# Mutational analysis of a nanobody designed against NusG

The target was transcription antitermination factor NusG from Flavobacteriaceae.

Target sequence: MPWYVVVRTKPQHEIKTAQFLEKAGIEVFCPVITEVRQWSDRKRKVTVPLFKSYIFVKIQEKDRNAIFNAPGVLGFLKWLQKPAIAKDDEIEAIRSWLNNDRLGDFQVNQLKEGDEVEIKSGKMTNKKAIVKEVGNKKLKLILNELGWTLTANIQDLV

Starting nanobody, numbered sequentially rather than by an antibody scheme: QVQLQESGGGLVQPGGSLRLSCAASGFTFTVALESWVRQAPGEGREWVSSIEIYNGITWYADSVKGRFTIARDNVKNTLYLLMDSLKSDDTAVYYCAKGIYVDDEPEYDYWGQGTQVTVSS

Co-folded model of the target and the binder:
């Protein structure tokens, strides 16, 4: 299949679930970021999933039992009463941004009503993932079929 | 099964240079941190250098700072260690390791087999 299904996981199980499925030979996309958090008496680096409570799984019918048996799986995400699907183009757009040395400070947000206006006024990169320049060196990738946006800051070149 | 394989080690004279490579086979899990760790004969493992994947921030042990450079080729999914001004103290088996941060500590889920670097006259 040319797409991924979205699997819902228990909070803080995204990486563990992804590792379990990968070891079972299932193609999984679970992008992570490193955060620096300030606690009262120390700073800490923590790797967290970019998409909290969700992982992307390239499913074949034979793999359904392995997915349900993975620790922390709660089920498949549904959109309009159908399984939510991330197309290969959307996953590759996210992957391209994460691998771009000029981009940082990634955040995922829910798609908002104003985002459709920005889509029509922005630079188009493909029909399924829309890149919109936002002032102050910020880009927005609109993942319309997922109902999310990915934002990033453009970092200075040296 | 995911495997990491180092290459580029060898025998070099003091003051010489080497470039180590670490290639990964067959995994799709995204890691946040990639590192070089070395082990001299009869000693424990010593962290050498790390790179954070998505922000490109690099870190070096004091013993190698200014002489070694860590880099990543995202297209080839390959980690490099460029070693300049090699000293006899740099003689060790060099491992690549990949993992994530848990509570400010690296946890490496994947390790290579290692490549020998020998610096001698």
């Amino acid at each position: 299949m040319p797409w991924y299904v979205v699997v819902r996981t228990k909070p803080q199980h995204e990486i563990k679930t992804a590792q379990f499925l990968e070891k079972a030979g299932i193609e999984v996309f679970c992008p992570v970021i490193t955060e620096v958090r300030q606690w009262s008496d120390r700073k800490r680096k923590v790797t967290v999933p970019l998409f909290k409570s969700y992982i992307f799984v390239k499913i074949q019918e034979k793999d359904r039992n392995a997915i349900f048996n993975a620790p922390g799986v709660l089920g498949f995400l549904k959109w309009l009463q159908k399984p939510a699907i991330a197309k290969d183009d959307e996953i590759e757009a996210i992957r391209s941004w994460l691998n771009n040395d000029r981009l940082g400070d990634f955040q995922v947000n829910q798609l908002k009503e104003g985002d459709e206006v920005e889509i029509k006024s922005g630079k188009m990169t493909n029909k399924k993932a829309i890149v919109k320049e936002v002032g102050n060196k910020k880009l927005k990738l609109i993942l319309n079929e997922l109902g999310w946006t990915l934002t990033a800051n453009i970092q200075d070149l040296v | 099964q995911v495997q990491l394989q180092e290459s580029g080690g060898g025998l070099v004279q003091p003051g010489g240079s080497l470039r180590l490579s670490c290639a990964a086979s067959g995994f799709t899990f995204t890691v946040a941190l990639e590192s070089w760790v070395r082990q001299a004969p009869g000693e424990g493992r010593e962290w050498v250098s790390s790179i954070e994947i998505y922000n490109g921030i690099t870190w070096y042990a004091d013993s190698v700072k200014g002489r070694f450079t860590i880099a990543r080729d995202n297209v080839k999914n390959t980690l490099y260690l460029l070693m300049d001004s090699l000293k006899s103290d740099d003689t060790a088996v060099y491992y690549c390791a990949k993992g994530i941060y848990v509570d400010d500590e690296p946890e490496y889920d994947y390790w290579g087999q290692g490549t020998q670097v020998t610096v001698s006259s």

All structures and binding effects described here were predicted by computation, and none was measured.

## Trial 1: A32I, I100T and D109E

It appeared that A32I in CDR1, with I100T and D109E in CDR3, left predicted affinity lower than in the starting design. The mutations added bulk at 32, polarity at 100 and length to the acid at 109. Neither design could be placed reliably on the target, so contacts offered no explanation.

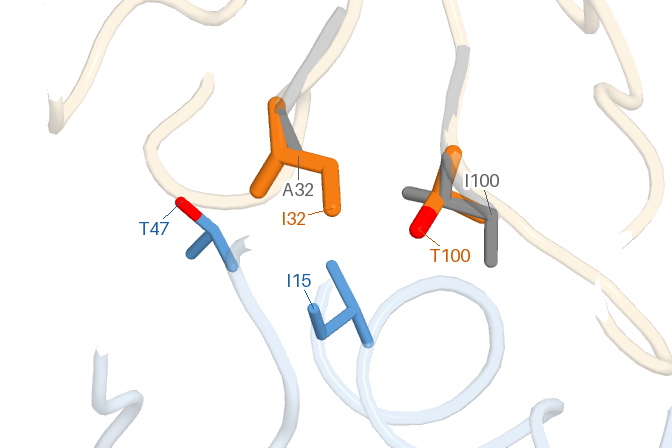
A32I and I100T near target I15 and T47, with the old binder laid onto the new pose (old side chains gray, new ones orange, target residues blue). Only one of the repeated predictions is pictured each time, with dashes for its possible hydrogen bonds; the text goes by what most predictions agree on, which may be fewer bonds.

## Trial 2: D104W

The D104W change seemed to hurt modelled binding. It exchanged a small CDR3 acid for a large aromatic side chain. The binding mode remained uncertain, and the starting design was kept.

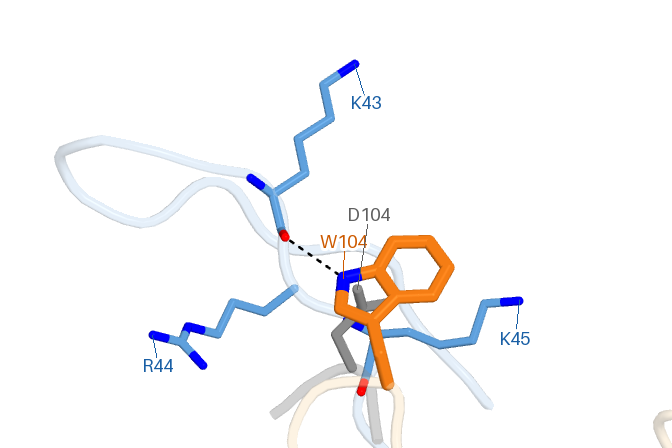
D104W beside target K43, R44 and K45.

## Trial 3: A32L

According to the prediction, the A32L variant bound the target worse than the starting design. A larger hydrophobic side chain at this CDR1 position was not enough to establish a defined complex, and the mutation was dropped.

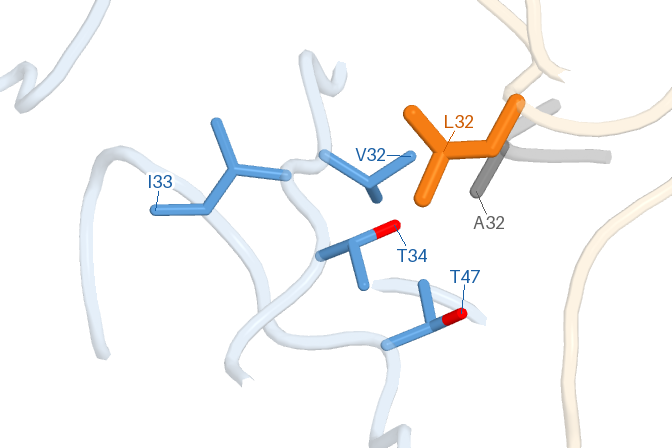
A32L with target V32, I33, T34 and T47.

## Trial 4: D104E

The binder bearing D104E underperformed the starting design in the calculation. Glutamate preserved the negative charge and added only a methylene group, but without a dependable structure the cost could not be traced to any contact. Aspartate was retained.

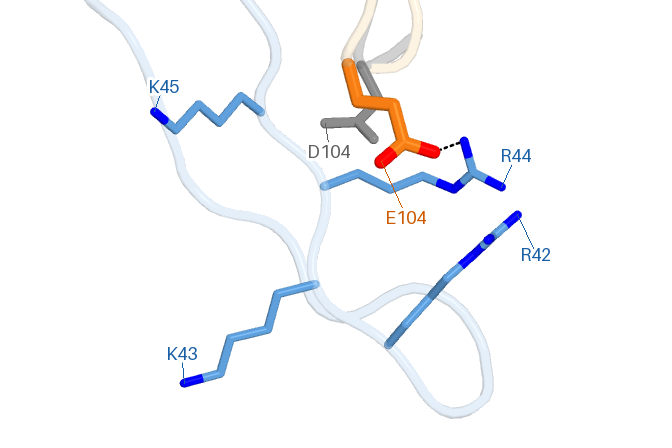
D104E near target R42, K43, R44 and K45.

## Trial 5: T30R, D109L and Y110R

Once T30R, D109L and Y110R were made, the predicted interaction was undermined. Together they made CDR1 and CDR3 more positive and removed an aromatic ring. The nanobody's placement was still unresolved, leaving the cause unknown, and the starting sequence remained the best design so far.

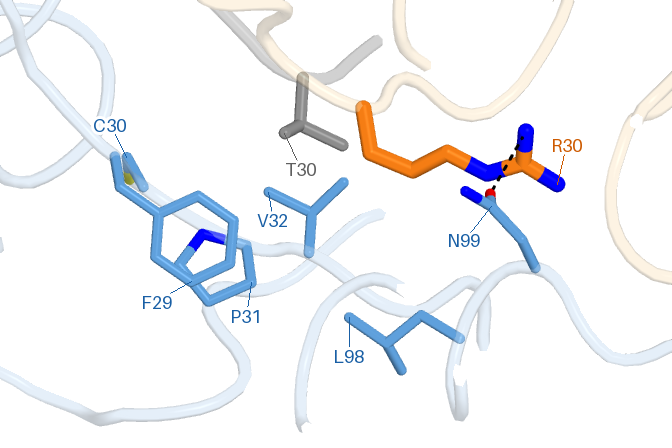
T30R with target F29, C30, P31, V32, L98 and N99.

## Trial 6: W59S

The CDR2 mutation W59S appeared to leave predicted affinity higher, and it was carried forward. The nanobody now adopted a defined position on the target, although its new S59 made no persistent contact there.

Contacts at the mutated site therefore did not explain the gain. One possibility was that the bulky tryptophan had obstructed this binding mode or influenced the neighboring loops, and that a small polar residue removed the constraint.

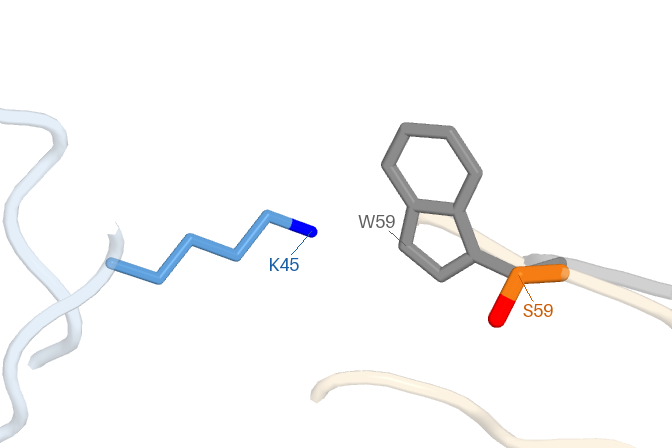
W59S shown with target K45.

## Trial 7: F29Y, A32Y and Y110H

Combining F29Y, A32Y and Y110H seemed to hurt predicted binding severely relative to the W59S design. In that design, binder F29 lay against target F29, P31 and R95 and formed a main-chain hydrogen bond with the backbone of target V32. Binder A32 touched target T47, and binder Y110 hydrogen-bonded to target E22.

The variant had no reliable placement and was discarded. The new tyrosine hydroxyls may have been hard to accommodate, or the shorter histidine may have failed to reach target E22, but these effects could not be separated.

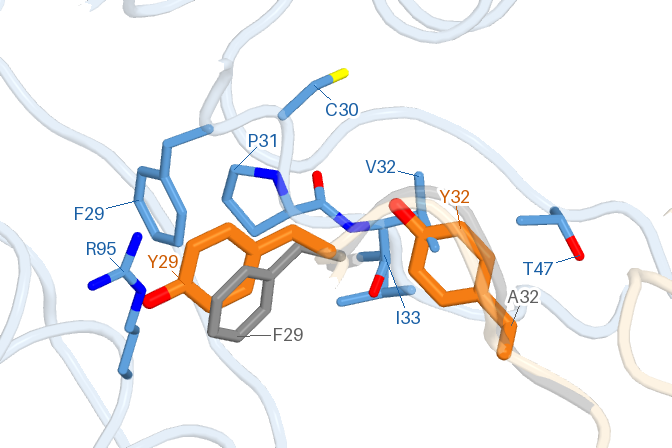
F29Y and A32Y, with the variant laid onto the earlier design's pose, near target F29, P31, V32, T47 and R95.

## Trial 8: A32I, I100T and D103E

The variant with A32I, I100T and D103E was predicted to bind far worse than the best design so far. Beforehand, binder A32 and I100 both rested against target T47, while binder D103 held target R44 through a salt bridge and a backbone hydrogen bond.

No well-defined complex remained afterward, and the set was rejected. Threonine at 100 would offer less nonpolar surface, glutamate at 103 could misalign the charge pair, and a branched residue at 32 might crowd the site. Any of these could have contributed.

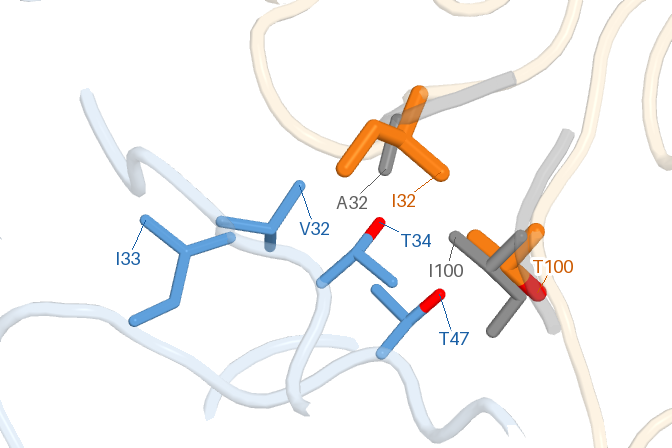
A32I and I100T beside target V32, I33, T34 and T47.

## Trial 9: D104W

The binder bearing D104W, now on the W59S background, fell far short of the best design so far in predicted binding. Binder D104 had packed against target R44 and hydrogen-bonded to the backbone of target K45, including a link between the main chains. With tryptophan, the binding mode became uncertain.

A compact acid plausibly suited this basic strand, where an indole would add bulk and lose the complementary charge. Aspartate was kept, and the earlier D104E result hinted that its length mattered as well as its charge.

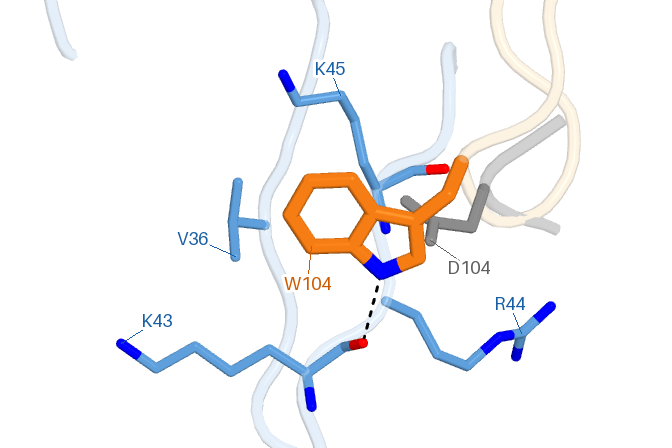
D104W with target V36, K43, R44 and K45.

## Trial 10: Y101M

Once Y101M was introduced into CDR3, the computed interaction was weakened. Binder Y101 had lain across target T34, K45 and V46, while its backbone hydrogen-bonded to target T47, partly through main-chain pairing.

The methionine variant could not be positioned with confidence and was not retained. Although hydrophobic, a flexible methionine probably covered this strand surface less well than a flat, rigid ring.

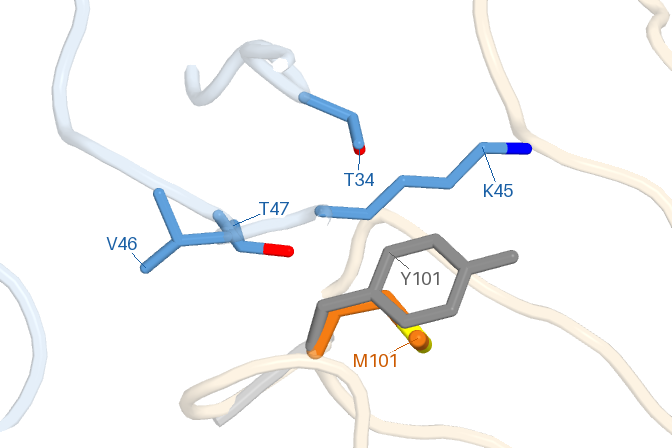
Y101M near target T34, K45, V46 and T47.

## Trial 11: Y101S

It appeared that Y101S left predicted affinity far lower than in the best design so far. Serine removed the ring that had covered target T34, K45 and V46, and no dependable complex emerged, so tyrosine stayed.

A hydroxyl alone was apparently no substitute. The larger loss with serine than with methionine suggested that side-chain packing mattered here, perhaps also by holding the backbone in register with target T47.

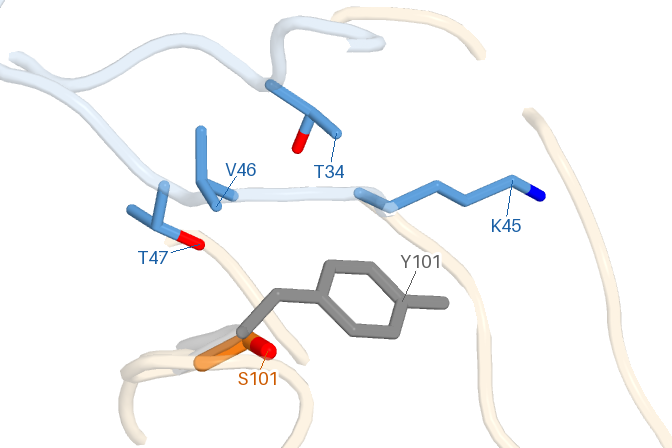
Y101S near target T34, K45, V46 and T47.

## Trial 12: D104Y, D109Y and Y110D

The D104Y, D109Y and Y110D changes together seemed to hurt modelled binding greatly. Binder D104 had engaged target R44 and K45, while binder D109 and Y110 had hydrogen-bonded to the target's helical residues Q19 and E22, respectively.

The variant lacked a credible binding mode and was set aside. It removed an acid from beside a basic strand and could have placed another near target E22. Both changes would be electrostatically unfavorable, although no single mutation could be blamed.

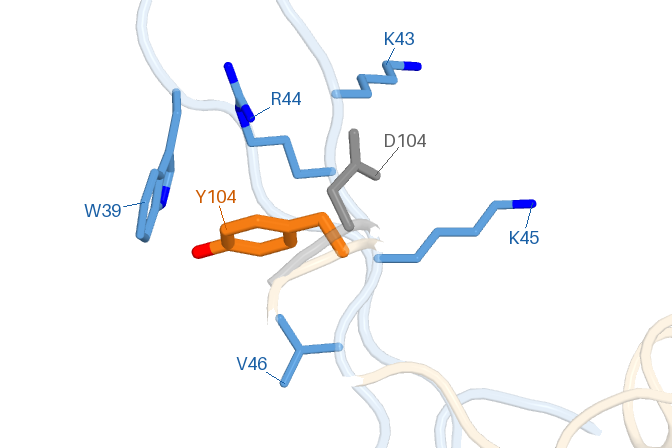
D104Y with target W39, K43, R44, K45 and V46.

## Trial 13: F27G, A32F and D109Q

According to the prediction, the variant with F27G, A32F and D109Q bound far better than the best design so far, and all three mutations were carried forward with W59S. Where binder A32 had reached only target T47, F32 spread over target V32, I33, T34 and T47. Binder Q109 kept the hydrogen bond to target Q19, packed against that residue and added a backbone hydrogen bond to target K23. Binder F27 had only grazed target E22 and N99, and G27 made no lasting contact.

Other contacts shifted too. Binder V2 and T28 came to rest against target E22, and T28 hydrogen-bonded to the backbone of target V28. Binder F29 lost its packing with target F29 and P31 and its main-chain bond to target V32.

Glycine may have let CDR1 settle differently, phenylalanine may have filled space left by alanine, and neutral glutamine may have fitted the helix better. Their individual contributions were not isolated.

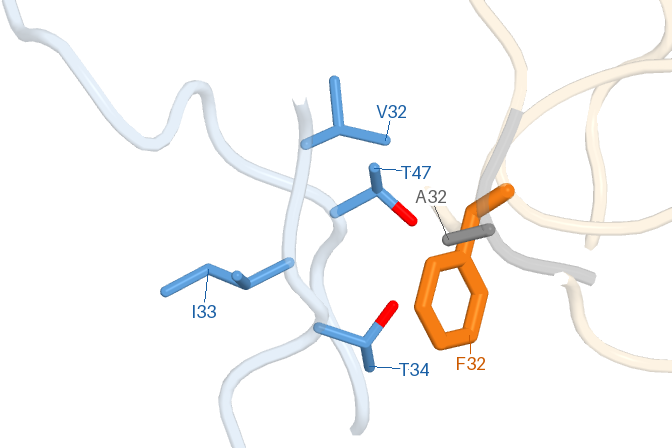
A32F beside target V32, I33, T34 and T47.

## Trial 14: Y110G

The binder bearing Y110G underperformed the best design so far by a wide predicted margin. In that design, binder Y110 lay against target Q19 and K23 while hydrogen-bonding to target E22. The glycine variant had no trustworthy placement and was rejected.

Tyrosine likely suited this helix because its ring could cover the aliphatic portions of long polar side chains while its hydroxyl reached a carboxylate. Glycine offered neither feature and may also have loosened CDR3.

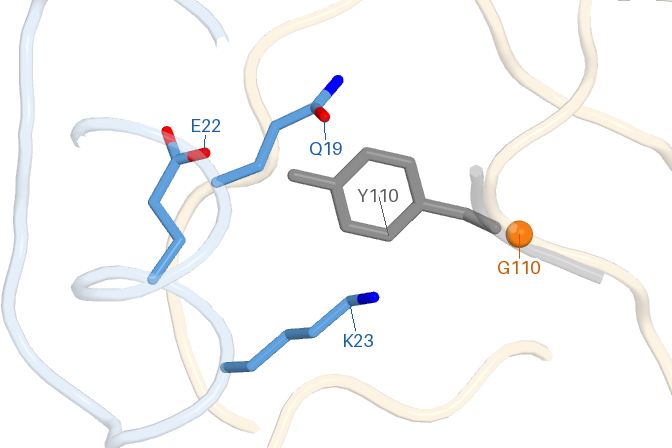
Y110G with target Q19, E22 and K23.

## Trial 15: F32L

Once F32L was made, the predicted interaction was preserved at about the level of the best design so far. Binder L32 still touched target V32 and T47 but no longer reached target I33 and T34, suggesting that the ring's extra coverage was dispensable. With no clear gain, phenylalanine was retained.

Leucine at this position had been unfavorable in the starting sequence, so its value probably depended on the rest of the binder.

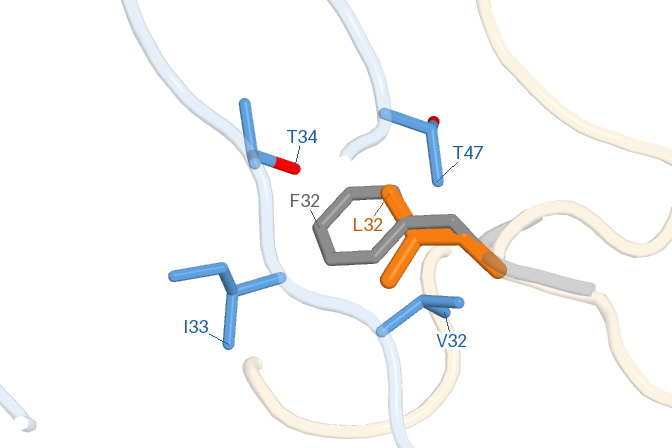
F32L beside target V32, I33, T34 and T47.

## Final design and target preferences

The best design overall came from trial 13 and carried F27G, A32F, W59S and D109Q. It was predicted to bind far better than the starting nanobody, with moderate confidence in the modelled interface.

Final sequence: QVQLQESGGGLVQPGGSLRLSCAASGGTFTVFLESWVRQAPGEGREWVSSIEIYNGITSYADSVKGRFTIARDNVKNTLYLLMDSLKSDDTAVYYCAKGIYVDDEPEYQYWGQGTQVTVSS

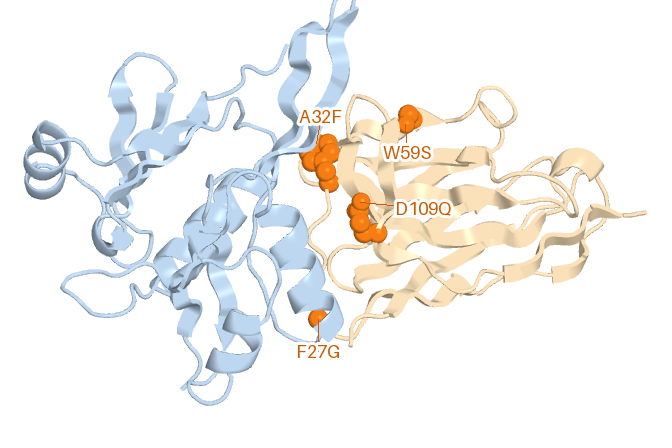
The whole final complex, with the target pale blue, the binder pale orange and side chains that differ from the start as orange spheres.

The predictions favored a binder that engaged both the target's strands and its helix spanning I15 to K23. On the strands, they favored a tyrosine ring at binder 101 and a short acid at 104, with main-chain bonds to target T47 and K45. Binder E52 and D103 added salt bridges to target K45 and R44, respectively, and hydrophobic binder I100 bridged target I15 and T47. At binder 32, either phenylalanine or leucine served in the final background.

On the helix, the predictions favored tyrosine at binder 110 against target Q19, E22 and K23. Binder T28, T30 and Q109 supported it by combining packing with hydrogen bonds, and binder V2 added packing. Elsewhere, binder Y54 covered target L98 and N99. These supporting roles were inferred from the structure and were not tested individually.

Small residues appeared useful outside the steady contacts: serine at binder 59 helped alone, whereas glycine at 27 was assessed only in combination. The predictions argued against removing the rings at binder 101 and 110, and against lengthening the aspartate at 104 or replacing it with a bulky aromatic.